How does a helical protein grip a patch of aromatic and aliphatic side chains bordered by charges? It has to cover the greasy part closely while giving nearby polar groups suitable partners. That was the problem posed by our target, a GIY-YIG domain-containing protein from Chitinophagaceae. All structures here were computed, and the effect of each mutation was inferred from those models, never measured.

The target sequence was: MIYTVYILFAPQYNKHYTGFTTDLELRLKSHNEFGKDWTARYRPWKLIYTKEFDTKALAMAFEKWLKTGVGRDFVKTLPH

The starting binder, an 89-residue minibinder, was: DDDEDEDDDDDDRKRRKLAKVALALFDEMVEISSDPEASVEDIEEFFRKQLEKFRERRRDLSPEDAEEMYEDVEEMFEDVLEIVKKLRS

A model of the two together, with the target as the first chain:
Amino acid sequence: MIYTVYILFAPQYNKHYTGFTTDLELRLKSHNEFGKDWTARYRPWKLIYTKEFDTKALAMAFEKWLKTGVGRDFVKTLPH
Amino acid sequence: DDDEDEDDDDDDRKRRKLAKVALALFDEMVEISSDPEASVEDIEEFFRKQLEKFRERRRDLSPEDAEEMYEDVEEMFEDVLEIVKKLRS
């Protein structure tokens, strides 16, 4: 099973979102189209980063790391 | 070529460079963890050496930035090592 860690950027609000999923296409549609969580308020979201893992635990560890200060500094290096 | 403004965001630039190094180290940790020829002891030694190298680089930052960044990277290394130990046990 492939676990994809991803980062979204909302240009109109200068906001980032980090998550992981086993179905990236469906998850992106949820964030931008039909989902009802807090991310719906900041549409549209642009996908700026993905990284794939074979292990759920490693994907979760990477997602956790992306949500730290070091992770925020890394996100600043990405094309937005 | 005496532009004094070249280093206005020097700490921010150093943080970004070190964050890229930390990501590259994460990738190396995952790669060695998938190597069936590497023992848990070899993997643990590799992690500790990489963490010490990263610790030596923190002097490039302000004390507050250095402490925050090191703690984030150390926690990352510890989390990955724990996962590897469970997968290999």
């Amino acid at each position: 099973m492939i676990y994809t860690v991803y980062i979204l950027f909302a240009p109109q609000y200068n906001k980032h979102y980090t998550g992981f999923t086993t179905d990236l296409e469906l998850r992106l549609k949820s964030h931008n189209e039909f989902g009802k969580d807090w991310t719906a308020r900041y549409r549209p979201w642009k996908l700026i980063y993905t990284k794939e893992f074979d292990t759920k635990a490693l994907a979760m560890a990477f997602e956790k790391w992306l949500k730290t200060g070091v992770g925020r500094d890394f996100v600043k290096t990405l094309p937005h | 070529d005496d532009d004094e403004d070249e280093d206005d965001d020097d700490d921010d630039r150093k943080r970004r460079k070190l964050a890229k190094v930390a990501l590259a180290l994460f990738d190396e940790m995952v790669e060695i963890s998938s190597d069936p020829e590497a023992s848990v002891e070899d993997i643990e030694e590799f992690f500790r050496k990489q963490l010490e190298k990263f610790r030596e680089r923190r002097r490039d930052l302000s004390p507050e930035d250095a402490e925050e960044m090191y703690e984030d990277v150390e926690e990352m290394f510890e989390d990955v090592l724990e996962i590897v130990k469970k997968l290999r046990s």

The binder's first and third helices lay against target Phe62, Trp65, Val70 and Phe74, with salt bridges to target Lys51, Lys64, Asp73 and Lys76. Each design was compared with the best so far, the parent sequence.

We began with L23V, whose complex was predicted to be tighter than the starting one. Like the leucine, binder Val23 touched target Phe62, Trp65 and Phe74, while binder Val80 now reached target Leu58. Perhaps the shorter side chain let the helices settle closer. This became the parent sequence.

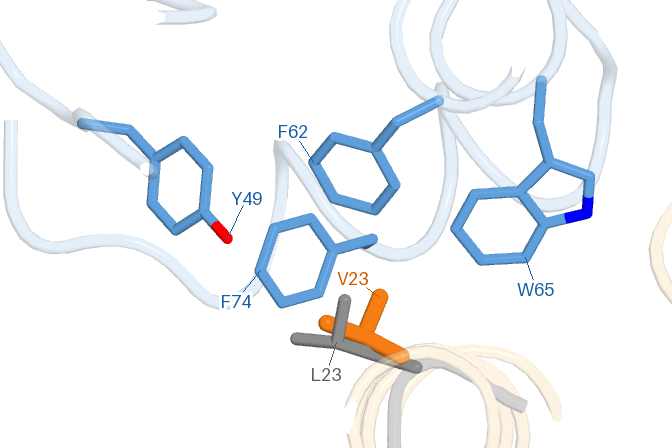
L23V beside target Tyr49, Phe62, Trp65 and Phe74, with the old side chain gray, the new one orange and target residues blue. In every panel, a dashed line is a polar contact in that particular model; the text follows the consensus of the predictions, so the two can differ.

Once F26I and D79E were introduced, the binder was predicted to hold far more loosely. Binder Phe26 had rested on target Phe53 and Phe62, and binder Asp79 had paired with target Lys64. No reliable pose emerged. Since glutamate keeps the charge, I suspect the lost ring, although the mutations were not separated.

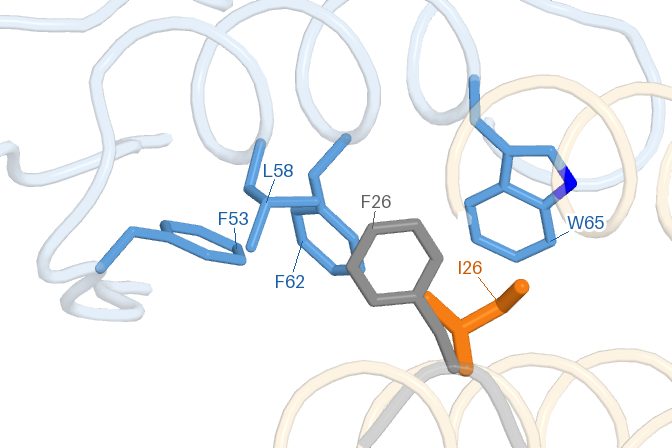
F26I beside target Phe53, Leu58, Phe62 and Trp65.

For Q50L with D72Q, computed affinity was similar to that of the parent sequence, which we kept. Binder position 50, in the second helix, made no lasting target contact. Binder Gln72 retained the aspartate's hydrogen bond to the backbone of target Val70 and added a backbone hydrogen bond with Trp65, without evident benefit.

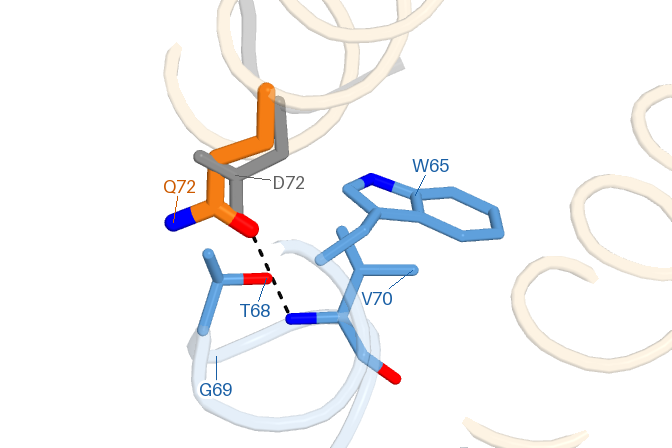
D72Q beside target Trp65, Thr68, Gly69 and Val70.

Relative to the parent sequence, V73T with M76L seemed to favor the modelled complex. Binder Val73 had only grazed target Trp65 and Val70, whereas the similarly sized threonine hydrogen-bonded to Trp65. Binder Leu76 kept the methionine's contact with Trp65 and added target Ala61. Either change could have helped, and both were carried forward.

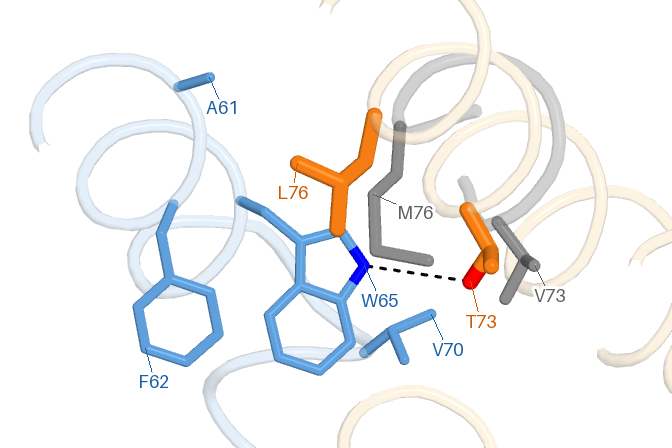
M76L and V73T beside target Ala61, Phe62, Trp65 and Val70.

After A22Y and T73F, the binder showed a large loss in predicted affinity. Binder Tyr22 touched target Val70 as well as the alanine's partner, Trp65, but Phe73 gave up the hydrogen bond and found no stable contact. Binder Val23 also lost target Phe62. Two new rings may have crowded this area.

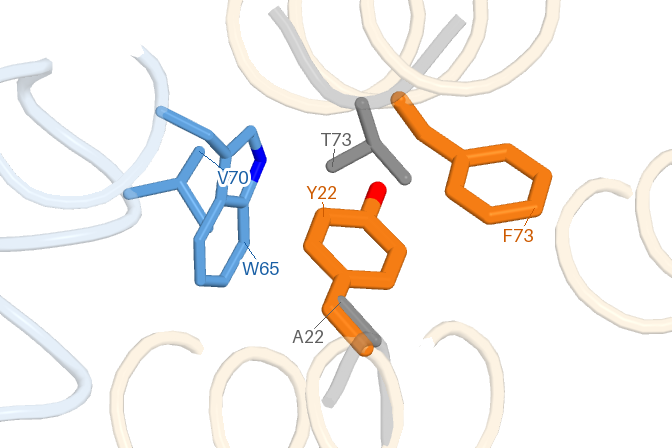
A22Y and T73F beside target Trp65 and Val70.

With E68I and L76S, the complex was expected to be much looser. Neither residue at binder position 68 engaged the target. Serine at 76 still touched target Trp65 but lost Ala61, so a small polar group probably covered this hydrophobic surface poorly.

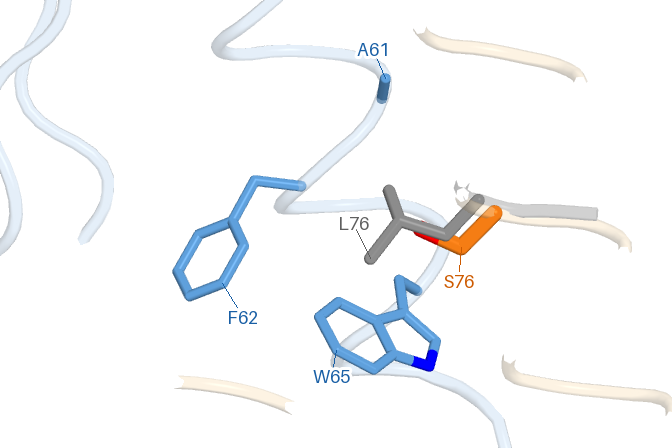
L76S beside target Ala61, Phe62 and Trp65.

With D72R and S89Q in place, predicted binding tightened. Binder Arg72 lay against target Thr68 and Val70, as the aspartate had, position 89 stayed off the interface, and binder Glu75 lost its salt bridge to target Lys64. These contacts did not explain the gain. This design became the parent sequence.

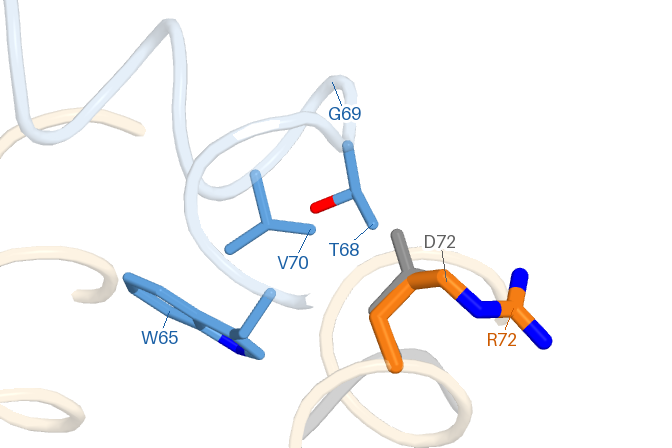
D72R beside target Trp65, Thr68, Gly69 and Val70.

For D1S with D65N, computed affinity was lower. Neither binder position, at the N-terminus or in the third helix, had lasting target contacts before or after. Binder Asp79 lost its salt bridge to target Lys64, but any link to the mutations was indirect.

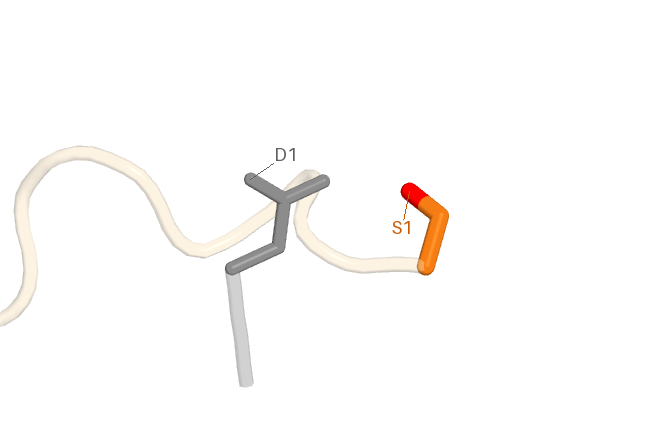
D1S, with the old binder laid onto the new pose and no target residue close enough to draw.

A19V with F26W appeared to strongly disfavor the predicted complex. Binder Ala19 had sat against target Asp73 and Phe74, and Phe26 against target Lys51, Phe53 and Phe62. Both replacements were larger and may not have fitted, though without a trustworthy pose we could not tell.

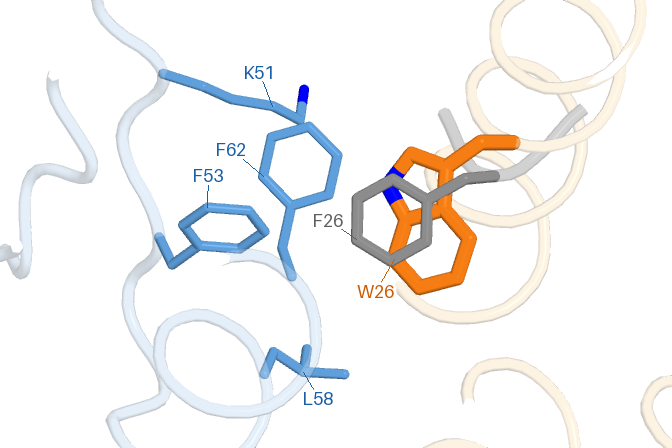
F26W, laid onto the earlier design's pose, beside target Lys51, Phe53, Leu58 and Phe62.

After D12R and R72W, expected affinity fell sharply. Binder Asp12 had paired with target Lys76, despite lying near target Asp73, and arginine engaged neither. Binder Trp72 kept the contacts with target Thr68 and Val70. The lost salt bridge was a plausible cause, but so was the bulky indole.

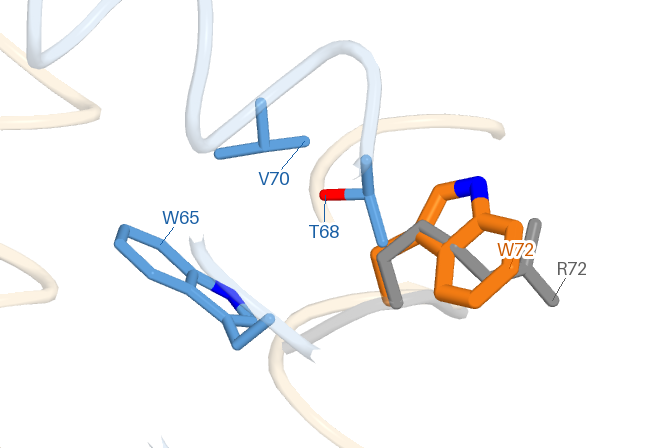
R72W beside target Trp65, Thr68 and Val70.

The complex bearing A19F and R72L was predicted to be far looser, and the binder could not be placed with confidence. Leucine removed the charge beside target Thr68 and Val70, while phenylalanine put a ring where a methyl group had met target Asp73 and Phe74. Crowding at binder position 19 would also fit the earlier valine result.

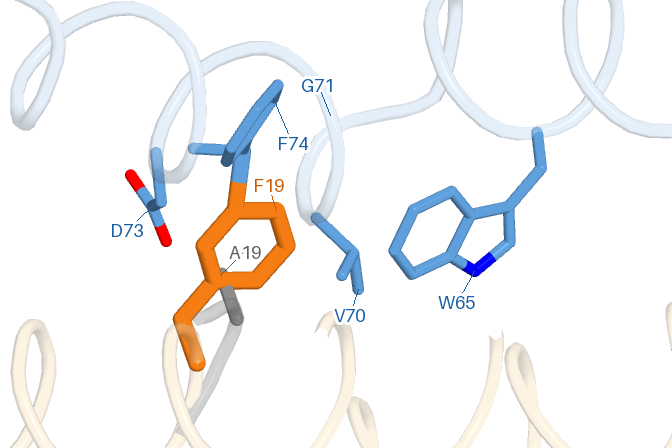
A19F beside target Trp65, Val70, Gly71, Asp73 and Phe74.

Once K20S, R72I, L76P and I83Y were combined, modelled binding weakened greatly, with no dependable pose. The original side chains had touched target Thr77, Val70, Trp65 and Leu58, respectively, among others. Proline may have disrupted the third helix, but no single mutation could be blamed.

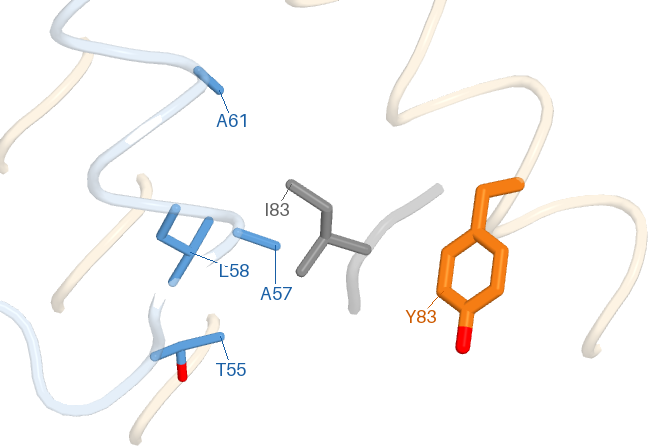
I83Y, laid onto the earlier design's pose, beside target Thr55, Ala57, Leu58 and Ala61.

For K20R alone, predicted affinity was about the same. The binder's lysine had touched target Thr77, and arginine added a hydrogen bond to it and a contact with Phe74. Extra contacts need not mean a better design, and the parent sequence stayed.

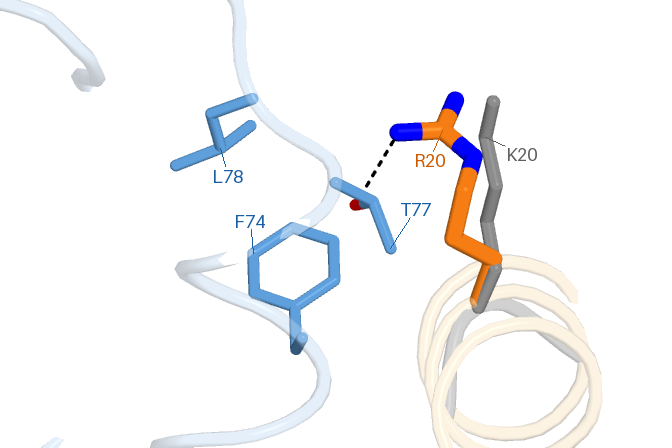
K20R beside target Phe74, Thr77 and Leu78.

Together, K20G, F26V, D27F and L76Y seemed to heavily disfavor the computed complex. Binder Gly20 lost target Thr77, and Val26 lost target Lys51 and Phe53. Binder Phe27 traded the Lys51 salt bridge for contact with Phe62, while Tyr76 kept the leucine's partners. The damage may have been shared along the first helix.

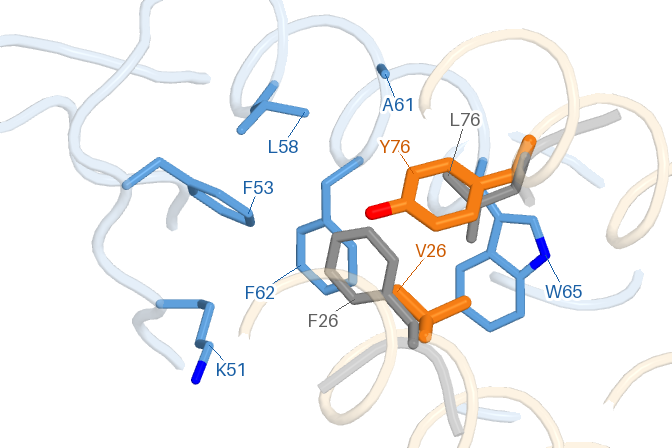
L76Y and F26V beside target Lys51, Phe53, Leu58, Ala61, Phe62 and Trp65.

After K20R and R72Q, predicted affinity was on a par with the parent sequence, which again stayed. Binder Arg20 simply touched target Thr77, as lysine had. Binder Gln72 kept target Thr68 and Val70 and added a hydrogen bond to the Val70 backbone, and binder Glu75 regained target Lys64.

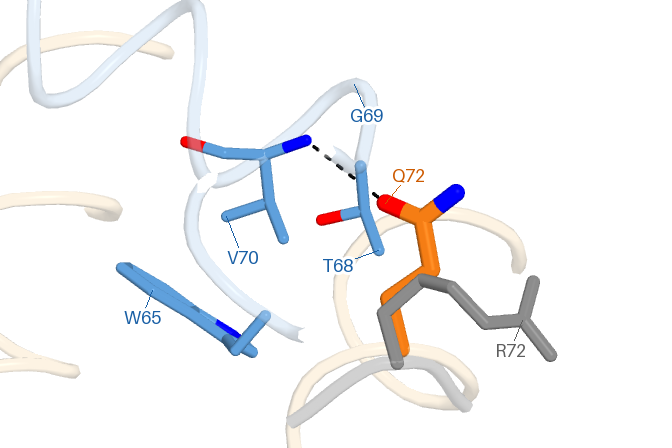
R72Q beside target Trp65, Thr68, Gly69 and Val70.

With K20R, F47K, Q50L and R72Q, the complex was predicted to be tighter. Binder Gln72 and Glu75 behaved as in the previous design, and Arg20 reached target Phe74 and hydrogen-bonded to Thr77. Only the two second-helix mutations distinguished these designs, yet neither position engaged the target, so they may have acted through the binder's fold. All four were carried forward.

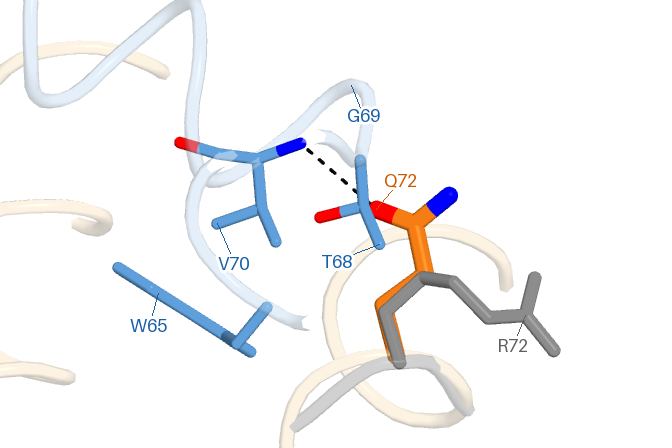
R72Q beside target Trp65, Thr68, Gly69 and Val70.

With D60S and E64A introduced, the binder was expected to bind much as before. These positions, in its second and third helices, made no lasting target contact in either form, and the mutations were not kept.

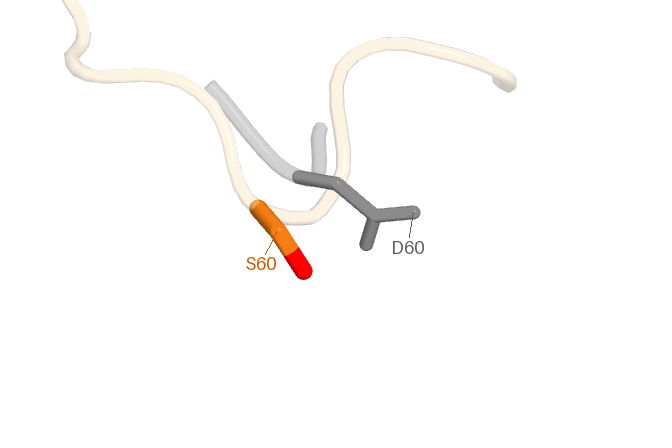
D60S, with no target residue close enough to draw.

The best design therefore carried K20R, L23V, F47K, Q50L, D72Q, V73T, M76L and S89Q. It had a confidently modelled interface and was predicted to bind far better than the starting binder.

Its sequence was: DDDEDEDDDDDDRKRRKLARVAVALFDEMVEISSDPEASVEDIEEFKRKLLEKFRERRRDLSPEDAEEMYEQTEELFEDVLEIVKKLRQ

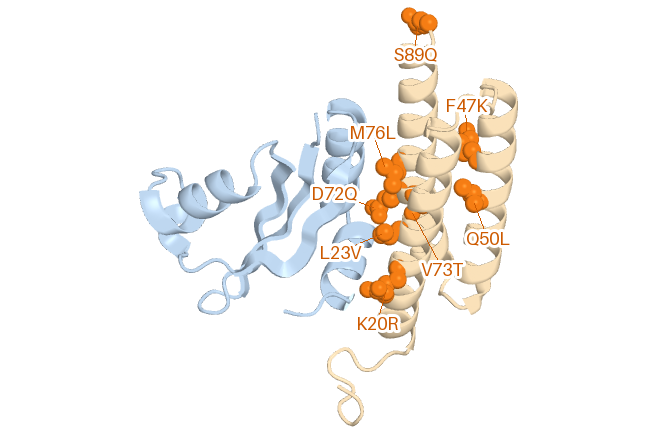
The final complex, with the target pale blue, the binder pale orange and side chains that differ from the start as orange spheres.

So what did this target want? The predictions favored a compact hydrophobic center on the binder: Val23 against target Phe62, Trp65 and Phe74, Phe26 against target Phe53 and Phe62, and Leu76 against target Ala61 and Trp65, with Val80 and Ile83 covering target Leu58. They favored small residues at binder positions 19 and 22, and Thr73 as a hydrogen-bond partner for target Trp65.

At the rim, the favored designs had lysine or arginine at binder position 20 and a polar side chain at 72. They kept binder Asp12, Asp27 and Asp79 opposite target Lys76, Lys51 and Lys64, and binder Arg15 opposite target Asp73.

The predictions argued against enlarging positions 19, 22 or 73, replacing Phe26, putting serine, proline or tyrosine at 76, or removing those salt bridges. Each of these warnings came from combined mutations, so none was established for one position alone.